Client: The target is an orphan protein from Shewanella, possibly just one domain of it: MMKNDINTVLIPKLISTAHKLRLGQEADGSSDFGECIVLITTILPELQNTKAMMTLFRHMLATQERHDWLALADCLEYELPLQLQQQATDQI

The starting design is a nanobody: QLQLVESGGGLVQAGGSLRLSCTASGSDFQMGWFRQGPGKEREFVAVIISLLGFTYYVDSVKGRFTISRDNAKNTLYLQMNSLKSEDTAVYYCAAVRYGNSEYKYWGKGTRVTVSS

Co-folded model of the target and the binder:
């Protein structure tokens, strides 16, 4: 259930958000990022390695505050999806 | 079953202030504020993240809006200051149950009209 929602809903939204930021669509990207934050925080308590996720999450918020859109887009497109998928494969 | 009831909307002059409230009938939900302006798609406005104790706002409202939550009352607030005509919208409270990836619950909305 969680793995399917991550791959079918969350990651596509993260990638779409990153693409808007790379294209200079700051207003749309900022709104989409807010939606991403809400969704990520609803699954954080269920993840096995929440410390790594929280560290990345804080970093992303810092990039947003300083308007480093390319750094934020890299997190959304590459770093965050990788961490989410690692959570899905860390089952013993 | 979650019910969300917004209140506090109204007509206000530019530069004015309003405080929106959203009371939830339950717990175990992540909540946020959204809005839909005339002829526009619904957009995210603000969220408060209880686990981290921080807030995030869309850039267009940063410094003017403040989100807060009273956990004892299951009530989410949005304090809106220095209102602009661009803030005219129906404001919605939204909630997502933990473990879901989509918004599942929406209030009926409360209308905010900012006149110049």
């Amino acid at each position: 259930m969680m793995k399917n929602d991550i791959n079918t809903v969350l990651i596509p939204k993260l990638i779409s958000t990153a693409h808007k930021l790379r294209l200079g669509q700051e207003a749309d990207g900022s709104s989409d990022f807010g939606e991403c934050i809400v969704l990520i925080t609803t699954i954080l308590p269920e993840l096995q390695n929440t410390k790594a996720m929280m560290t990345l999450f804080r970093h992303m918020l810092a990039t947003q505050e300083r308007h480093d859109w390319l750094a934020l887009a890299d997190c959304l497109e590459y770093e965050l999806p990788l961490q989410l998928q690692q959570q899905a494969t860390d089952q013993i | 079953q979650l019910q969300l009831v917004e209140s506090g909307g109204g007509l206000v002059q530019a530069g004015g202030s309003l405080r929106l409230s959203c009371t939830a009938s339950g717990s175990d939900f992540q909540m946020g504020w959204f809005r839909q302006g005339p002829g526009k798609e619904r957009e995210f406005v603000a969220v408060i993240i209880s686990l981290l104790g921080f807030t995030y706002y869309v850039d267009s409202v940063k410094g003017r809006f403040t989100i807060s939550r009273d956990n004892a009352k299951n009530t989410l607030y949005l304090q809106m200051n220095s209102l602009k005509s661009e803030d005219t919208a129906v404001y919605y409270c939204a909630a997502v149950r933990y473990g879901n990836s989509e918004y599942k619950y929406w209030g009926k909305g409360t209308r905010v009209t900012v006149s110049s």

How does it sit?

Consultant: All structures and outcomes here are predicted, not measured. Numbering runs sequentially along each chain, without an antibody scheme.

The nanobody lies across a helical surface. Its framework residues Phe34, Phe44 and Val47 cover target Ser31, Gly34, Glu35 and Val38. Around CDR2, its Ile49, Leu52 and Phe54 meet a largely hydrophobic patch, and its Tyr56 hydrogen-bonds to target Ser30. CDR3 holds target Thr42 through backbone hydrogen bonds from Gly99 and Asn100.

Client: What happens with L52Y and Y56A together?

Consultant: The pair ranks far worse. Leu52 rested on target Met54 and Phe57, while Tyr56 bonded to target Ser30 and covered Phe33, Gly34, Ile37 and Gln64. The variant has no reliable pose. Losing the ring at 56 is a plausible cause, but neither mutation is isolated.

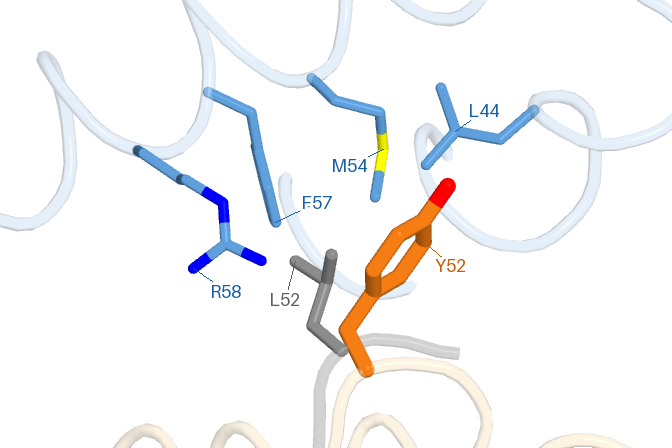
L52Y overlaid on the earlier pose, with the old side chain gray, the new one orange, and target Leu44, Met54, Phe57 and Arg58 blue. These views use one predicted model apiece and draw its polar contacts as dashes; the text goes by what most predictions agree on, which may be fewer bonds.

Client: And I49N?

Consultant: It ranks about the same, so the start remains the running best. Isoleucine touched target Ile37, Thr41 and Phe57, whereas asparagine only grazes Thr41. Binder Gln30 and Phe54 gain contacts with that threonine, which may compensate.

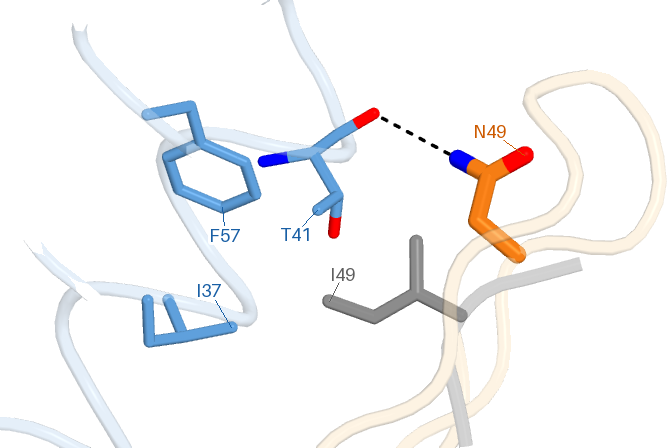
I49N beside target Ile37, Thr41 and Phe57.

Client: What about I49L?

Consultant: Computed binding is essentially unchanged. Leucine keeps target Ile37 and Thr41 but loses Phe57. Its similar size and hydrophobicity probably make it an even trade.

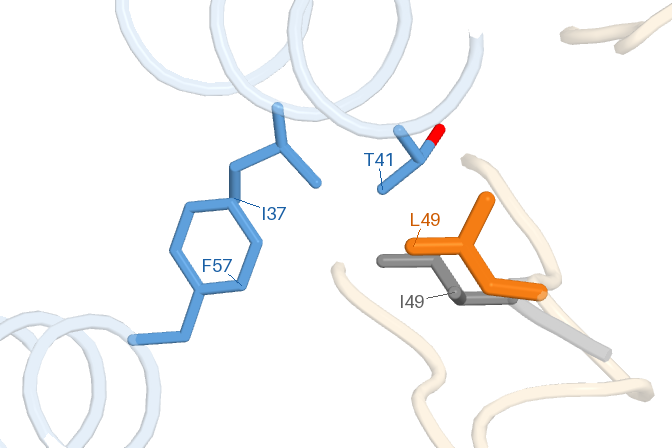
I49L with target Ile37, Thr41 and Phe57.

Client: How does Y56D with Y103L fare?

Consultant: Computed binding goes down sharply, with no dependable placement. Both aromatic rings go: one from the surface around target Gly34 and Ile37, the other from target Val38. A short, charged aspartate seems ill suited to that surface, though the leucine may contribute.

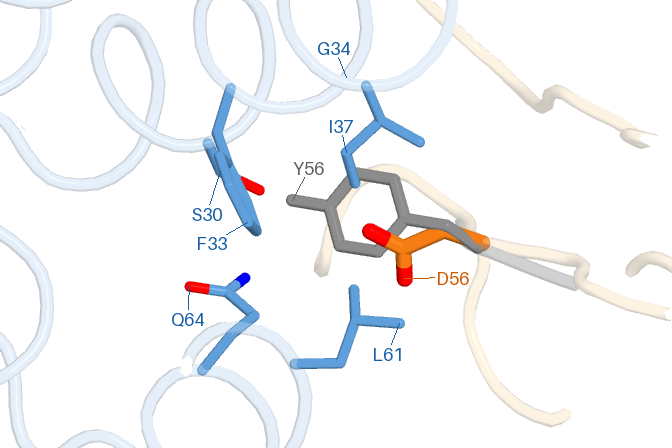
Y56D overlaid on the earlier pose, near target Ser30, Phe33, Gly34 and Ile37.

Client: What does Y98Q do in CDR3?

Consultant: The predicted effect is neutral. Tyrosine leaned on target Thr42, and glutamine skims Thr41, Thr42, Pro45 and Glu46, so the ring appears dispensable.

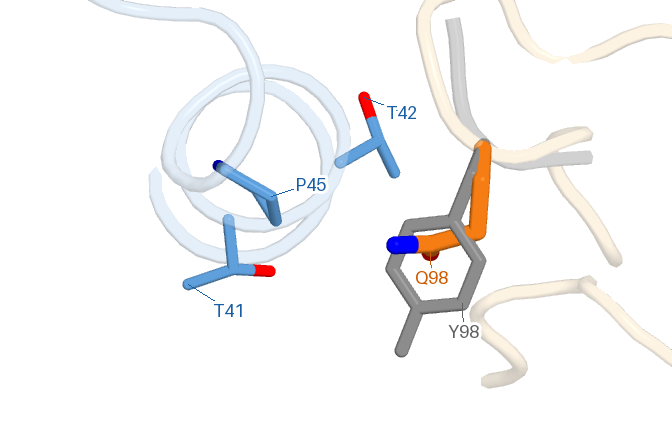
Y98Q near target Thr41, Thr42 and Pro45.

Client: And F54W?

Consultant: It ranks level with the running best. The larger ring extends from target Leu61 to Phe57 and Arg58, but binder Leu52 and Val58 lose contacts, perhaps cancelling the gain.

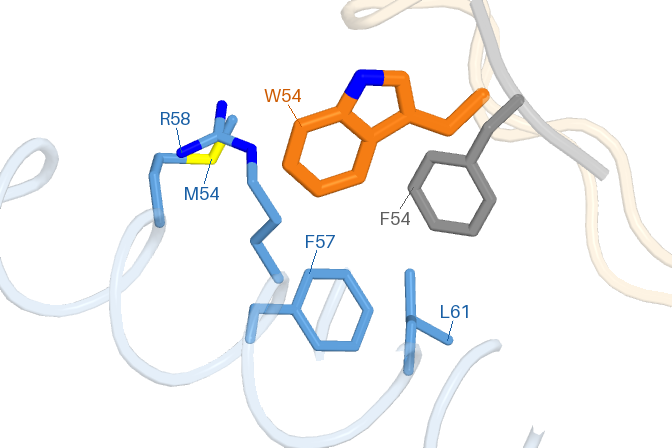
F54W among target Met54, Phe57, Arg58 and Leu61.

Client: How about I49H?

Consultant: The predicted effect is strongly negative. The packing against target Ile37, Thr41 and Phe57 gives way to an uncertain pose. Since asparagine is tolerated, the bulky, rigid ring is a likelier problem than polarity.

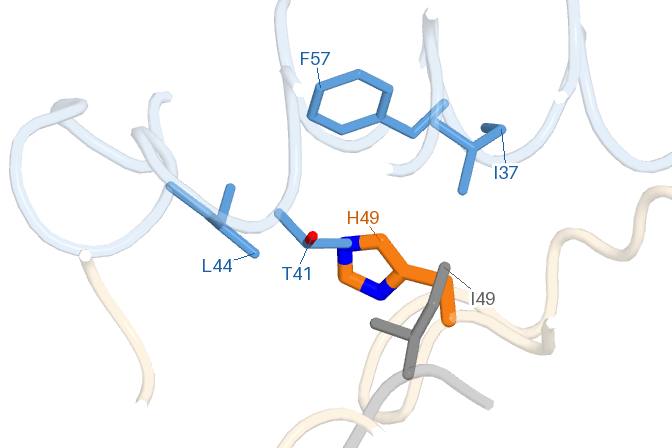
I49H with target Ile37, Thr41, Leu44 and Phe57.

Client: What follows from V96Q?

Consultant: It ranks worse. Valine sat against target Thr42, and the variant cannot be placed with confidence. A longer, polar side chain may fit poorly at this base of CDR3.

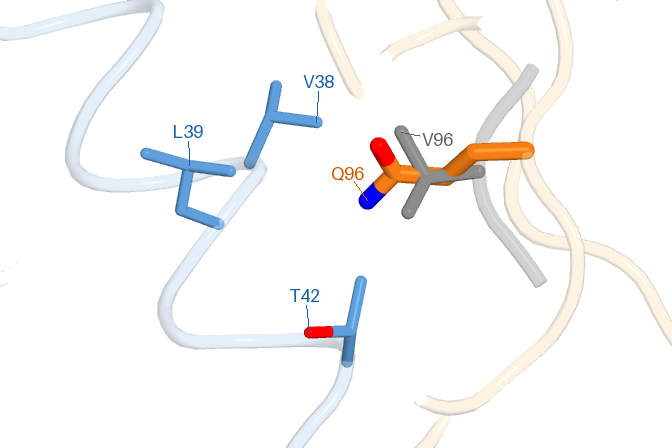
V96Q beside target Val38, Leu39 and Thr42.

Client: And L52I?

Consultant: Computed binding holds steady. Both isomers lie against target Met54 and Phe57, so that patch seems indifferent to the branching. The start is still the running best.

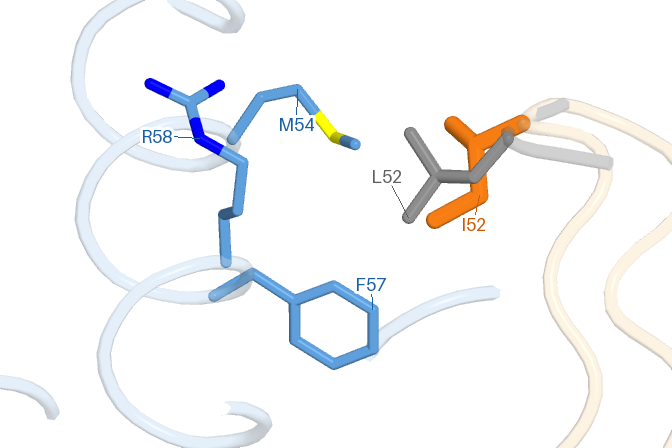
L52I near target Met54, Phe57 and Arg58.

Client: What does I49V give?

Consultant: It ranks better and becomes the running best. Valine keeps target Thr41 and gives up Ile37 and Phe57. Meanwhile binder Gln30, Phe54 and Val96 gain target Val38, Met54 and Leu39, respectively. The smaller side chain may let its neighbours settle closer.

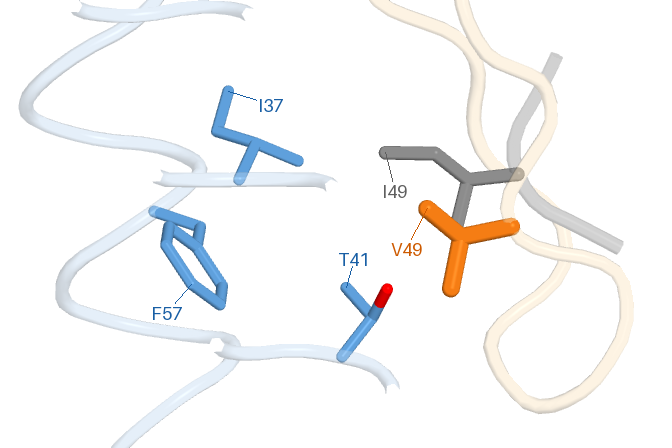
I49V with target Ile37, Thr41 and Phe57.

Client: On that background, what about Y98H?

Consultant: Computed binding goes down. The side chain shifts from target Thr42 to Pro45, and binder Ser101 loses target Val9. Glutamine was tolerated here, so a shifted loop is a likelier explanation than the missing tyrosine.

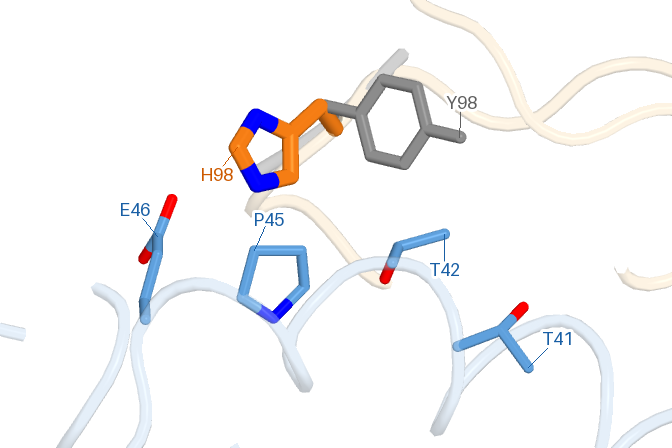
Y98H near target Thr41, Thr42, Pro45 and Glu46.

Client: And Q30K, near CDR1?

Consultant: That ranks far worse, without a trustworthy pose. Glutamine lay against target Val38 and Thr42, neither of which could offset a buried positive charge, and that may be the difficulty.

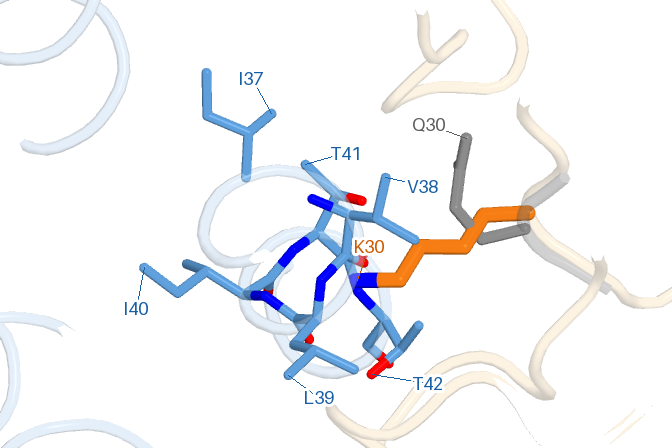
Q30K overlaid on the earlier pose, by target Val38, Thr41 and Thr42.

Client: What about Q30T with Y56M?

Consultant: The predicted effect is strongly negative, and the placement is unresolved. Threonine has less reach toward target Val38 and Thr42, and methionine lacks the hydroxyl that bonded to target Ser30 and Gln64. Either could be responsible.

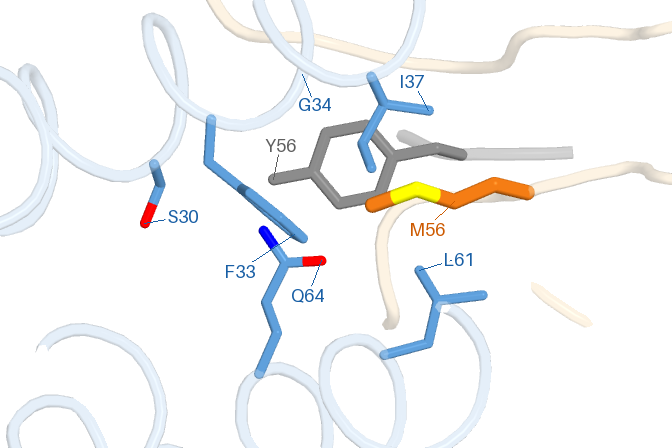
Y56M among target Ser30, Phe33, Ile37 and Gln64.

Client: How do V96D and Y103M do?

Consultant: Computed binding goes down steeply, and no convincing pose emerges. Val96 touched target Leu39 and Thr42, while Tyr103 covered target Val38 and Leu39 and bonded to the Glu35 backbone. Charge beside this greasy patch is probably costly, but the lost ring could matter too.

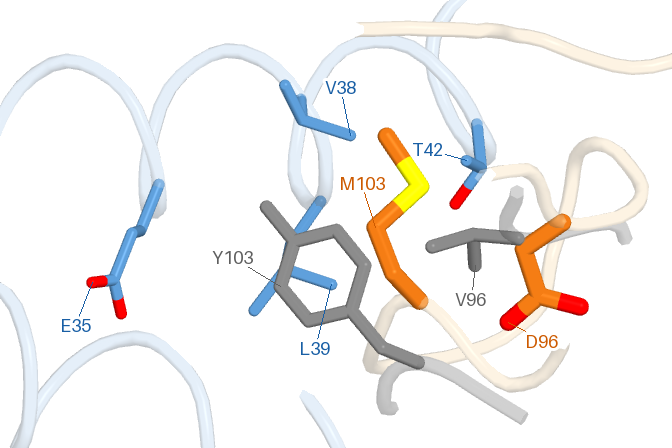
V96D and Y103M overlaid on the earlier pose, with target Glu35, Val38, Leu39 and Thr42.

Client: And R97N?

Consultant: It ranks worse. Both residues merely brush target Thr42, so their own contacts don't explain it. The effect may be indirect, as binder Phe54 loses target Met54 and binder Tyr103 loses its bond to target Glu35.

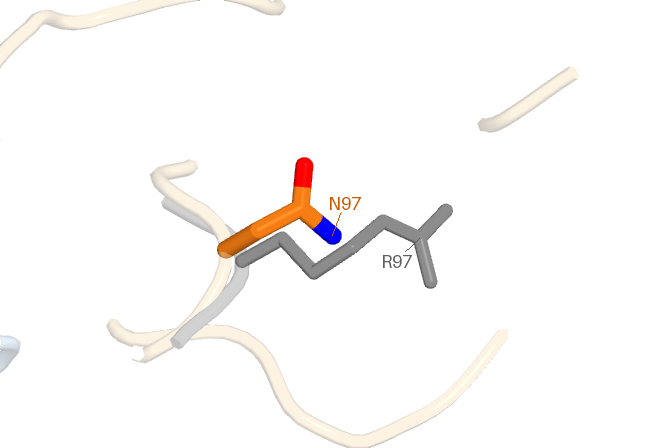
R97N, with no target residue near enough to draw.

Client: What does S101L do?

Consultant: Computed binding goes up greatly, and the mutation joins I49V in the running best. Serine hydrogen-bonded to target Asp5 and touched Val9. Leucine forfeits the bond, still touches both, and reaches target Leu39 and Ile43. It appears to fill a hydrophobic space between two helices.

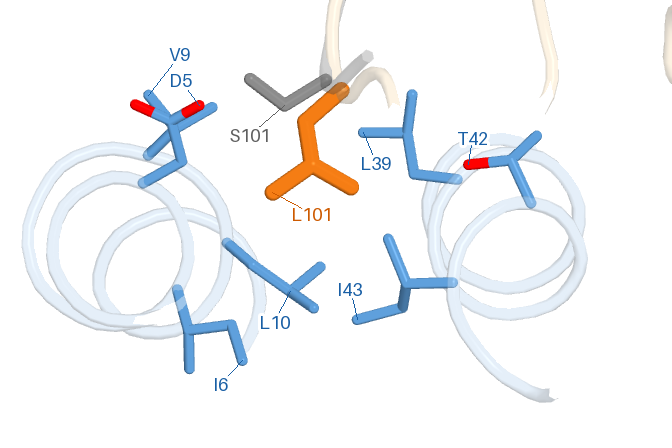
S101L among target Asp5, Val9, Leu39 and Ile43.

Client: What about Y56I alone?

Consultant: It ranks far worse. Tyrosine bonded to target Ser30 and Gln64 and covered the surface around Ile37. Isoleucine instead meets target Met54 and Phe57, and binder Phe34 loses target Glu35. This step isolates position 56 and suggests that the tyrosine holds the nanobody in register.

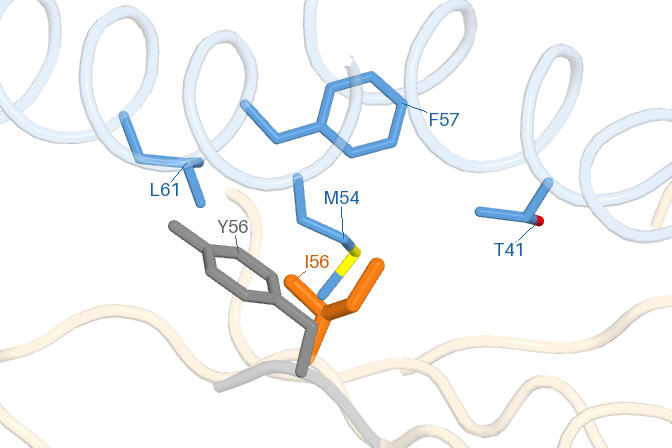
Y56I with the old binder overlaid on the new pose, near target Thr41, Met54, Phe57 and Leu61.

Client: And V49T with Y103F?

Consultant: The predicted effect is positive, and both are carried forward. Threonine keeps valine's contact with target Thr41. Phenylalanine still covers target Glu35, Val38 and Leu39, without the backbone bond. Binder Gln30 gains target Thr42 and binder Leu51 gains target Thr41, although other contacts go, including binder Tyr56's bond to target Gln64. Neither mutation can be credited alone.

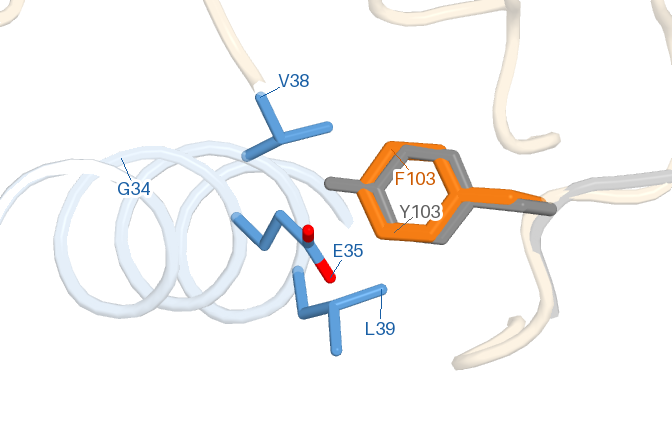
Y103F beside target Gly34, Glu35, Val38 and Leu39.

Client: What about E102D?

Consultant: The ranking hardly moves, so Glu102 stays. Either acid only grazes target Leu39, which suggests a peripheral position.

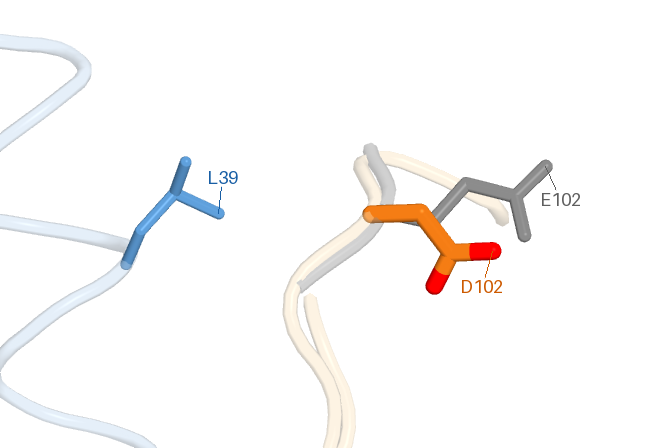
E102D near target Leu39.

Client: Which design is best overall?

Consultant: The one carrying I49T, S101L and Y103F: QLQLVESGGGLVQAGGSLRLSCTASGSDFQMGWFRQGPGKEREFVAVITSLLGFTYYVDSVKGRFTISRDNAKNTLYLQMNSLKSEDTAVYYCAAVRYGNLEFKYWGKGTRVTVSS

It ranks far better than the start, and its predicted interface is confident.

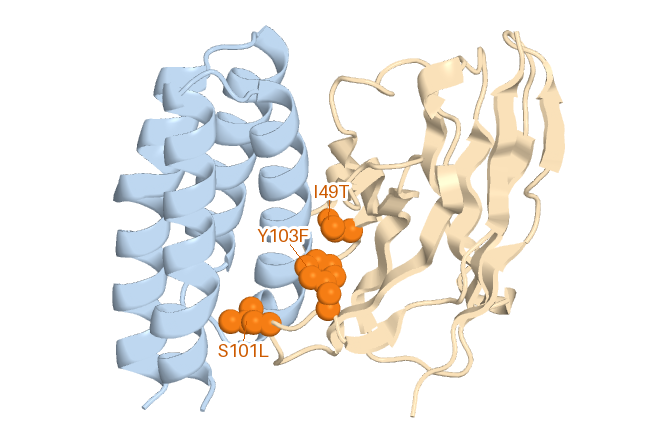
The final complex, with the target pale blue, the binder pale orange and side chains that differ from the start as orange spheres.

Client: So what does this target want from a binder?

Consultant: The predictions favor tyrosine at binder position 56, bonded to target Ser30 with its ring over Gly34 and Ile37, and leucine at 101, reaching target Leu39 and Ile43. They favor a compact valine or threonine at 49 against target Thr41. The best design also keeps Gln30, Val96 and an aromatic ring at 103 over target Val38, Leu39 and Thr42, along with CDR3's backbone bonds to that threonine.

Binder positions 52, 54 and 102 accept conservative swaps without predicted gain. The predictions argue against replacing Tyr56, and against histidine at 49 or 98, lysine at 30, asparagine at 97, and glutamine or probably aspartate at 96.